# Editing a nanobody against a DUF1569 protein

The target is a DUF1569 domain-containing protein from Phycisphaerae.

Target sequence: MGYDKSAWHPREYKDLDALRAELDRFEQAHAAGTLKTTGSWSAGQILEHCAKFMGFSYDGFEARVPWFITAVGICVFKPMLGKSHMKPGIKLPAKAASLMPRDAVDFEEGMAAMRTQLNRIEAGEQMTQRSPVLGKMRHEQWVLLHLDHCRLHFGFIQCG

Starting nanobody, numbered sequentially and not by an antibody scheme: QVQLVESGGGLVQAGGSLRLSCGASGTPEFSFFNGWYRQASGKQRELVASIVGPITPYYADSVKGRFTISRDNAKNTVYLQMNSLKPEDTAVYYCKASKDGGRPEIDYWGQGTQVTVSS

Computed backbone of the complex, before any changes:
Amino acid sequence: MGYDKSAWHPREYKDLDALRAELDRFEQAHAAGTLKTTGSWSAGQILEHCAKFMGFSYDGFEARVPWFITAVGICVFKPMLGKSHMKPGIKLPAKAASLMPRDAVDFEEGMAAMRTQLNRIEAGEQMTQRSPVLGKMRHEQWVLLHLDHCRLHFGFIQCG
Amino acid sequence: QVQLVESGGGLVQAGGSLRLSCGASGTPEFSFFNGWYRQASGKQRELVASIVGPITPYYADSVKGRFTISRDNAKNTVYLQMNSLKPEDTAVYYCKASKDGGRPEIDYWGQGTQVTVSS
């Protein structure tokens, strides 16, 4: 609602393979000098943010939220995973600093972080850590959440 | 005041091991990002390994399985354990640290330490 629709072009990712293909597109566009962003974060920052969120779903979140926020998340938002999409324009609060990217992130560093977290499935790791907002999570629910979360943020990345 | 001090470089025979250290004094929030880069003579600097917060570290394909990055937050020190060294690992190794959490952006770089692997 507080975003410029002409500047935000999300793409649907049906599975993690589609997400990997998108990262390949970003690398090719970056190498060709045609990768651009339309929001406040660079592509490196977007990649680092998504990588941190994905990594925490494997390794655990330090952040805590009030119990009533989690109750709303479980009762309202968790059932909507895979059925509706996040919208842009919500700023992270200062208490969510662990999810913020660095003020400047080289594209290579952001991509390295993102690919590392995405490839952990090939090593047999499951995303089963508790979400601060959505409570207990199965791996399949985390996959749905990460596909939508990347859809949200990658919608600000243009390949030319 | 963050100062990066690298140590542990030197000459080693192929197949050997070295452990690089990169110390930062004076801040418990030293880093959300820690990285080791290397630059061989006549080549561009490349990212070898990195840590972003508490999540699983990155390794370049050329060092995966041989190098291990780790961080001791109590000592504000990041390490690069380099095993099964090869002549192509010969380079100047640099550590990088970046702050996180909305502070003014400053990337801190070490001065570099030479690693030479003889065949």

Every structure here, and every verdict on whether an edit strengthens or weakens binding, is computed rather than measured.

## Step 1: T56->W and S98->Q

The T56->W and S98->Q edits seem to hurt predicted binding badly. The binder's T56, in CDR2, lies against target T116 and R120, hydrogen bonding to R120 and, through its backbone, to Q117. Its S98, in CDR3, hydrogen bonds to target R102. Both replacements are larger and may crowd these sites, but the variant has no reliable pose to confirm that. The starting design remains the running best.

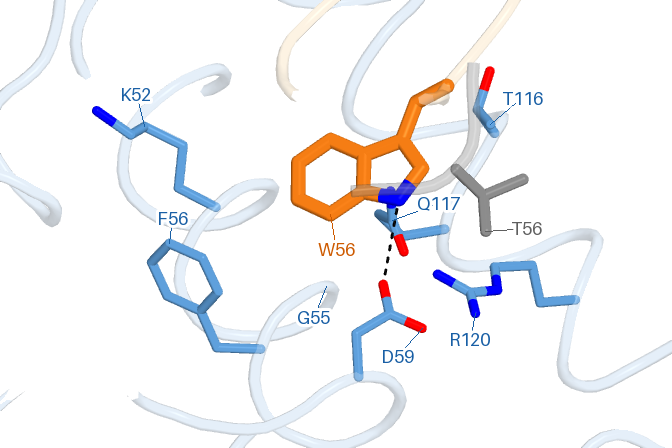
T56->W near target T116, Q117 and R120, with the old side chain gray, the new one orange and target residues blue. Only one of the repeated predictions is pictured each time, with dashes for its possible hydrogen bonds; the discussion ignores those that don't recur across predictions.

## Step 2: V52->T and P57->S

V52->T with P57->S is predicted to leave the binder holding the target far less tightly. Both sit in CDR2, where V52 rests against target E48 and K52, and P57 only grazes T116. Threonine keeps valine's shape but trades a methyl for a hydroxyl, while serine frees a backbone that proline restrained. Either could be costly, and neither is kept.

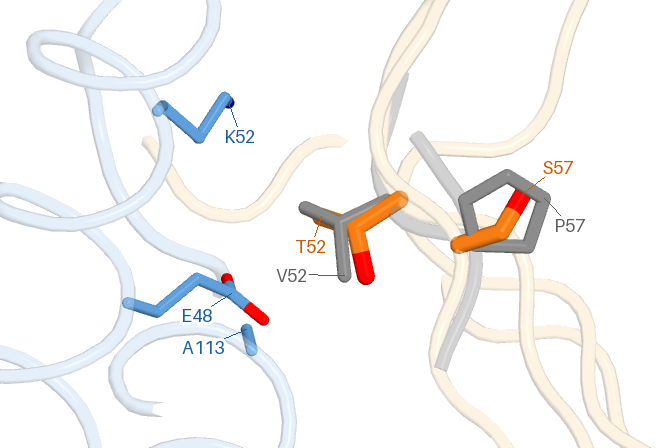
V52->T and P57->S, overlaid on the earlier pose, beside target E48, K52 and A113.

## Step 3: F32->Y and S98->E

The computed outcome of F32->Y with S98->E is a greatly destabilized complex. Beforehand, F32 in CDR1 leans on target K52. A glutamate at binder position 98 might seem a natural partner for target R102, but it is longer than serine and the acidic target residues E48 and E109 are nearby. No dependable pose emerges to show which edit matters, and both are dropped.

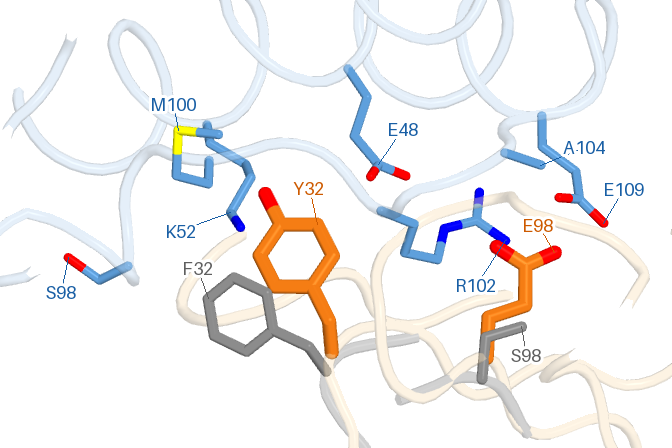
F32->Y and S98->E, overlaid on the earlier pose, with target E48, K52, R102 and E109.

## Step 4: Y58->W and S98->Y

Predicted affinity following Y58->W and S98->Y turns out much lower. The binder's Y58, in CDR2, covers A112 on a target helix, while its small S98 fits against R102. Both edits add aromatic bulk, which may keep the surfaces from closing. The running best is unchanged.

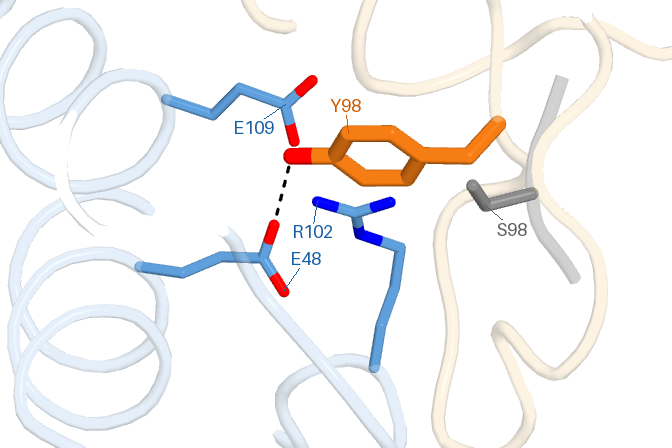
S98->Y with target E48, R102 and E109.

## Step 5: T56->W and P104->Y

After T56->W and P104->Y, the binder is expected to hold on far more loosely than the running best does. P104 in CDR3 only brushes target D103. Tryptophan again removes the hydroxyl of T56 beside target R120, and its recurrence makes it a suspect, although it comes with a partner each time. The pair is discarded.

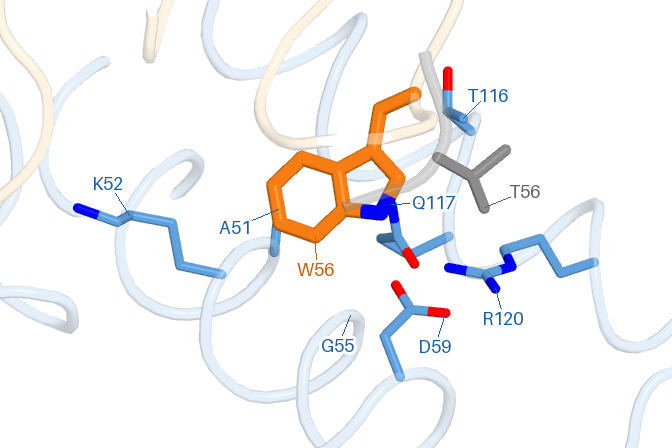
T56->W among target D59, T116, Q117 and R120.

## Step 6: I55->L and R103->F

The I55->L and R103->F edits appear to do severe harm to modelled binding. I55 in CDR2 nestles among target K52, G55, F56 and Q117, whereas R103 in CDR3 hardly reaches D103. Leucine is similarly hydrophobic but branches farther from the backbone, so it may fit this niche poorly. The new phenylalanine could also disturb CDR3. Neither goes forward.

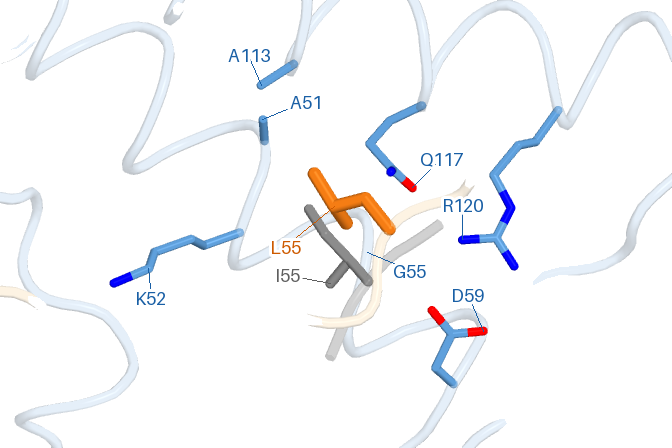
I55->L with target A51, K52, G55 and Q117.

## Step 7: P54->S and P104->F

By prediction, P54->S with P104->F leaves the binder attached much less tightly. P54 in CDR2 sits against the ring of target F56, and serine offers less carbon surface for that contact. As in step 5, an aromatic residue also replaces the CDR3 proline and might reshape the loop. The starting design still stands.

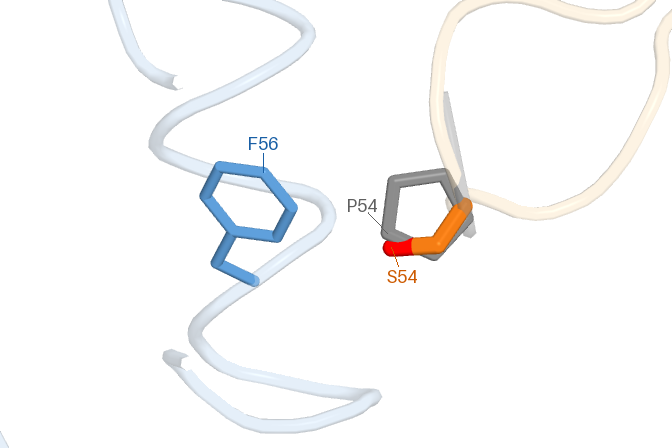
P54->S beside target F56.

## Step 8: P54->R and D100->T

The computed outcome of P54->R with D100->T is a more stable complex. The binder's R54 retains proline's contact with target F56, then reaches farther to form a salt bridge with E62 and hydrogen bonds to the backbone of D59 and G60. Arginine suits such a site, with a carbon stem for the ring and a positive tip for the oxygens beyond.

In CDR3, D100 gives up its salt bridge to target K52, and T100 makes no steady contact at this stage. The contacts suggest that arginine supplies the gain, but the edits are not tested apart. Both enter the new running best.

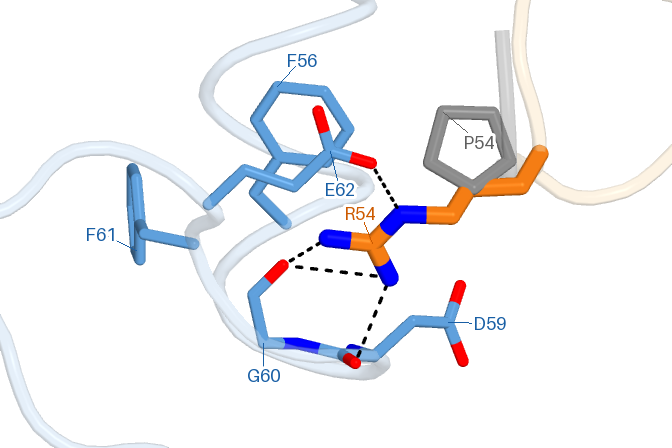
P54->R with target F56, D59, G60 and E62.

## Step 9: F33->P and D107->N

Modelled affinity following F33->P and D107->N comes out far lower. F33 in CDR1 lies across target R102 and E109, while D107 in CDR3 has no stable partner on the target. Proline removes the aromatic face and constrains the backbone, making it the likelier cause, though that is unproven. The step 8 design stays.

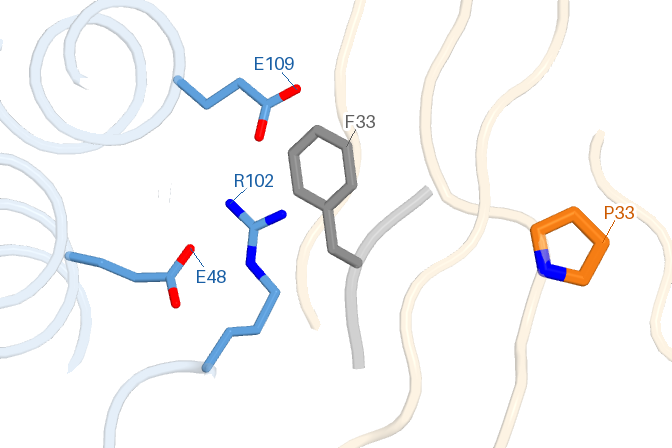
F33->P, overlaid on the earlier pose, near target E48, R102 and E109.

## Step 10: G101->K and R103->K

After G101->K and R103->K, the binder is predicted to grip the target more tightly than the running best does. Both edits are in CDR3. Where glycine made no lasting contact, K101 now rests against target D103, while the binder's K103 loses arginine's faint touch on that aspartate.

The binder's E105 also loses a backbone hydrogen bond to target D103, but its negative charge no longer sits close to that residue. A better charge match with this acidic loop plausibly explains the gain. Both lysines join R54 and T100 in the running best.

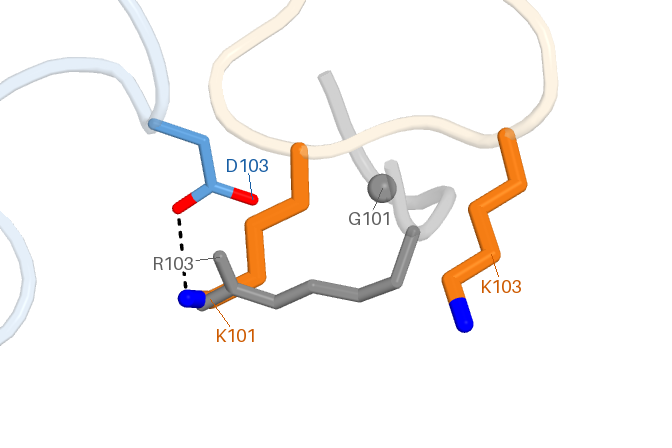
G101->K and R103->K near target D103, with the old binder overlaid on the new pose.

## Step 11: T56->D and S98->I

T56->D and S98->I seem to damage predicted binding heavily. Aspartate could in principle pair with target R120, but it lacks threonine's methyl and hydroxyl and brings negative charge near target D59. Isoleucine's side chain cannot replace serine's hydrogen bond to target R102. Without a trustworthy pose these remain inferences, and the edits are set aside.

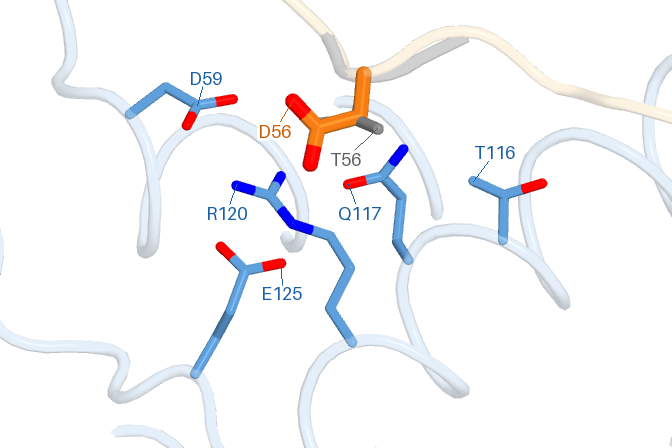
T56->D, overlaid on the earlier pose, with target D59, T116, Q117 and R120.

## Step 12: F32->Y and F33->Y

F32->Y with F33->Y is expected to leave the binder much more weakly bound. Yet the CDR1 rings keep their partners: Y32 lies on target K52 and R102, even adding a hydrogen bond to K52, and Y33 stays on R102 and E109.

Elsewhere, binder I55 loses touch with target A51, and binder E105 again approaches the like charge of target D103. Partly burying new hydroxyls may carry a cost, but the contacts do not fully explain so large a drop. The phenylalanines stay.

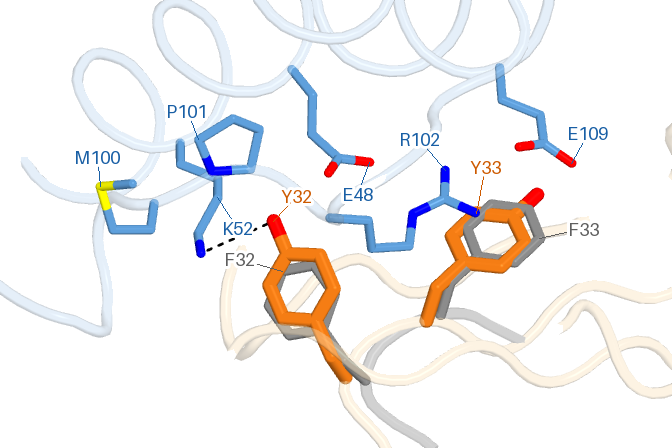
F32->Y and F33->Y with target K52, R102 and E109.

## Step 13: F32->Y and V52->S

In the prediction, F32->Y with V52->S strongly destabilizes the complex. The binder's F32 and V52 both press on target K52, whose long stem is nonpolar despite its charged tip. These edits make that covering more polar, and serine also shrinks it, which may loosen the fit. Neither is adopted.

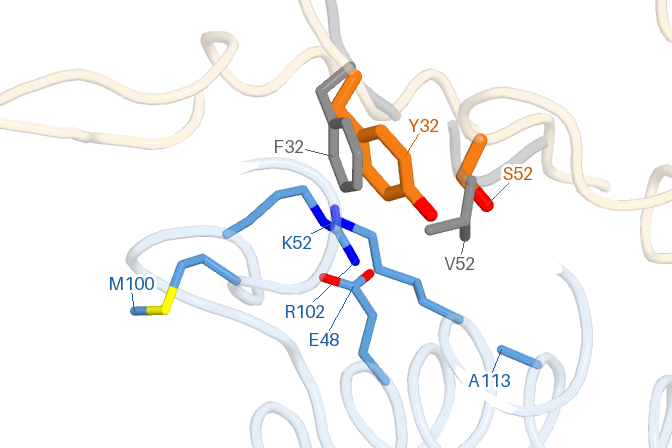
F32->Y and V52->S near target E48, K52 and R102.

## Step 14: F32->M and F33->L

Computed affinity following F32->M and F33->L falls sharply. Both replacements are hydrophobic, but neither offers a flat ring to target K52, R102 and E109, and the variant cannot be placed with confidence. Hydrophobicity alone therefore seems insufficient for at least one of these CDR1 positions. The step 10 design remains.

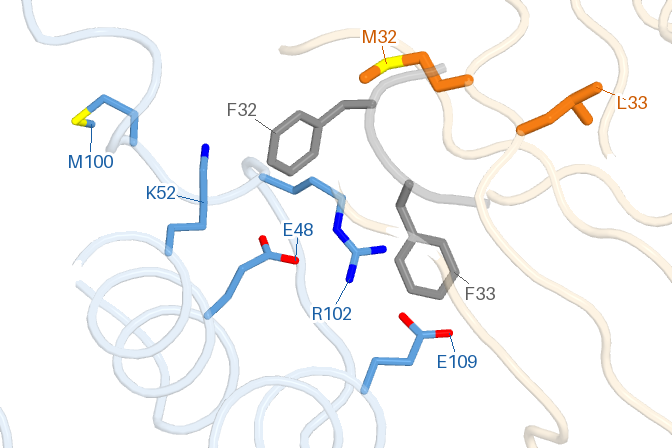
F32->M and F33->L, overlaid on the earlier pose, beside target K52, R102 and E109.

## Step 15: F33->L and Y58->L

After F33->L and Y58->L, the modelled hold on the target is far looser than that of the running best. The original rings meet target E109 and A112 respectively, about a turn apart on one helix. Smaller, branched leucines probably cover this face less well, though their separate effects are unknown. Both rings are retained.

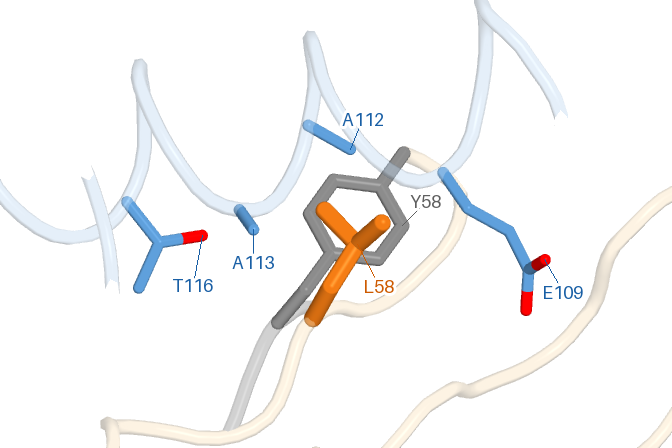
Y58->L with target E109, A112, A113 and T116.

## Step 16: F32->R and V52->P

The F32->R and V52->P edits look very harmful to predicted binding. Arginine puts a positive charge where F32 touches target K52 and R102, both already positive. Proline replaces the valine lying against target E48 and K52 and may distort CDR2. Repulsion and backbone strain are both plausible, and the running best is kept.

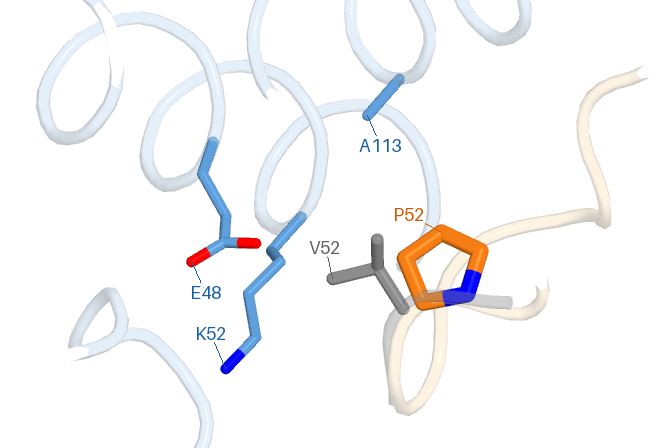
V52->P, overlaid on the earlier pose, near target E48, K52 and A113.

## Step 17: F33->I and I55->D

F33->I with I55->D is computed to leave the binder with a much weaker grip. In the running best, I55 fills a niche formed by target A51, K52, G55, F56 and Q117. Aspartate would have to shed water to enter, a cost that K52 may not repay. The other edit removes the ring lying on target R102 and E109. Both are rejected.

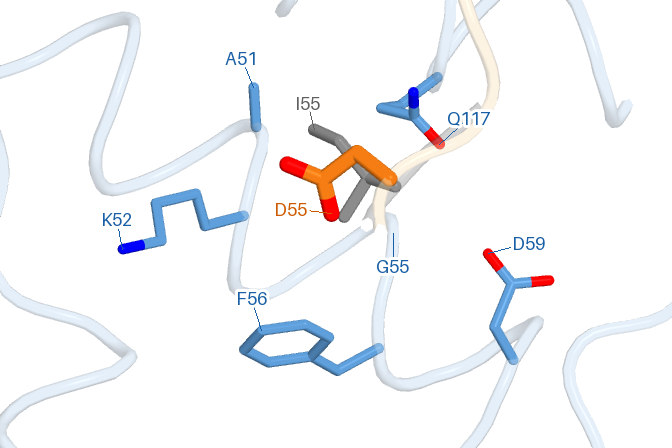
I55->D, overlaid on the earlier pose, among target A51, K52, G55, F56 and Q117.

## Step 18: I106->V and D107->I

The predicted outcome of I106->V with D107->I is a less stable complex, a clear loss though milder than the earlier ones. In CDR3, I106 rests on target R102 and D103, and D107 skims R102. Neither replacement keeps a steady contact. Valine may be too short, and removing aspartate may weaken attraction to R102. The edits are not kept.

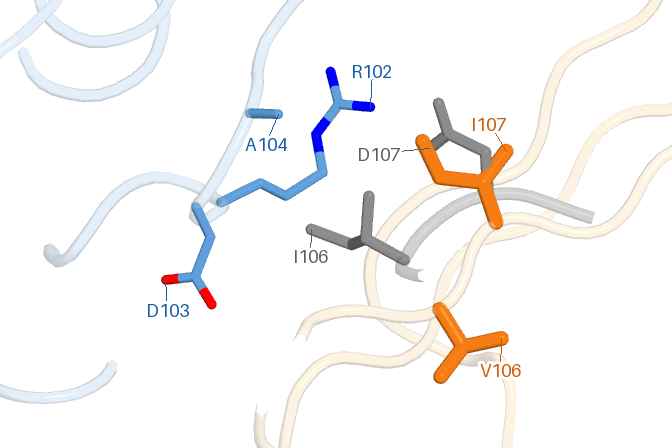
I106->V and D107->I with target R102, D103 and A104.

## The final design

The best design overall comes from step 10 and carries P54->R, D100->T, G101->K and R103->K. Its predicted binding is far better than the start's, with moderate confidence in the modelled interface.

Final sequence: QVQLVESGGGLVQAGGSLRLSCGASGTPEFSFFNGWYRQASGKQRELVASIVGRITPYYADSVKGRFTISRDNAKNTVYLQMNSLKPEDTAVYYCKASKTKGKPEIDYWGQGTQVTVSS

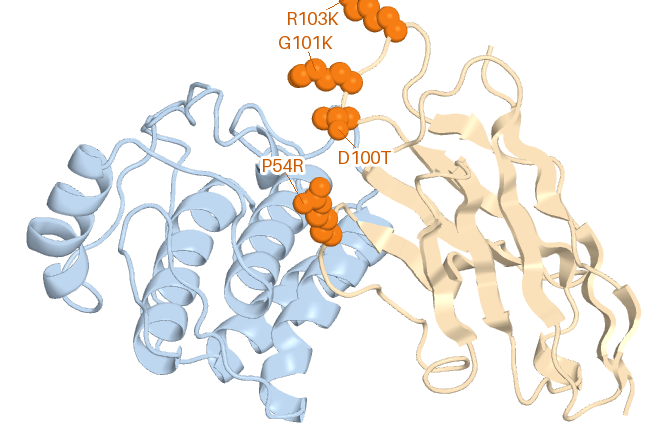
The whole final complex, with the target pale blue, the binder pale orange and side chains that differ from the start as orange spheres.

## What this target wants from a binder

Against the target's helices and neighboring R102, the predictions favor closely fitted, largely nonpolar side chains: phenylalanines at binder positions 32 and 33, valine at 52, isoleucine at 55 and tyrosine at 58. They also favor small hydroxyl residues, T56 and S98, facing target R120 and R102. The binder's Y37, L47 and K96 all engage target E109, with K96 also bridging to D106, but these positions are untested.

The predicted gains come with positive side chains near acidic target loops. In the final model, binder R54 pairs with target E62, while K101 rests on target D103 and T100 forms a backbone hydrogen bond with it. The binder's I106 adds nonpolar contact with the same loop.

The predictions argue against larger or charged residues at 56 and 98, altered rings at 32, 33 and 58, polar residues at 52 and 55, and new prolines at contact sites. Even conservative swaps appear in variants that fare badly. Because every edit comes paired with another, these preferences are inferences from recurring patterns, and they favor preserving the packed center while matching charge around its edge.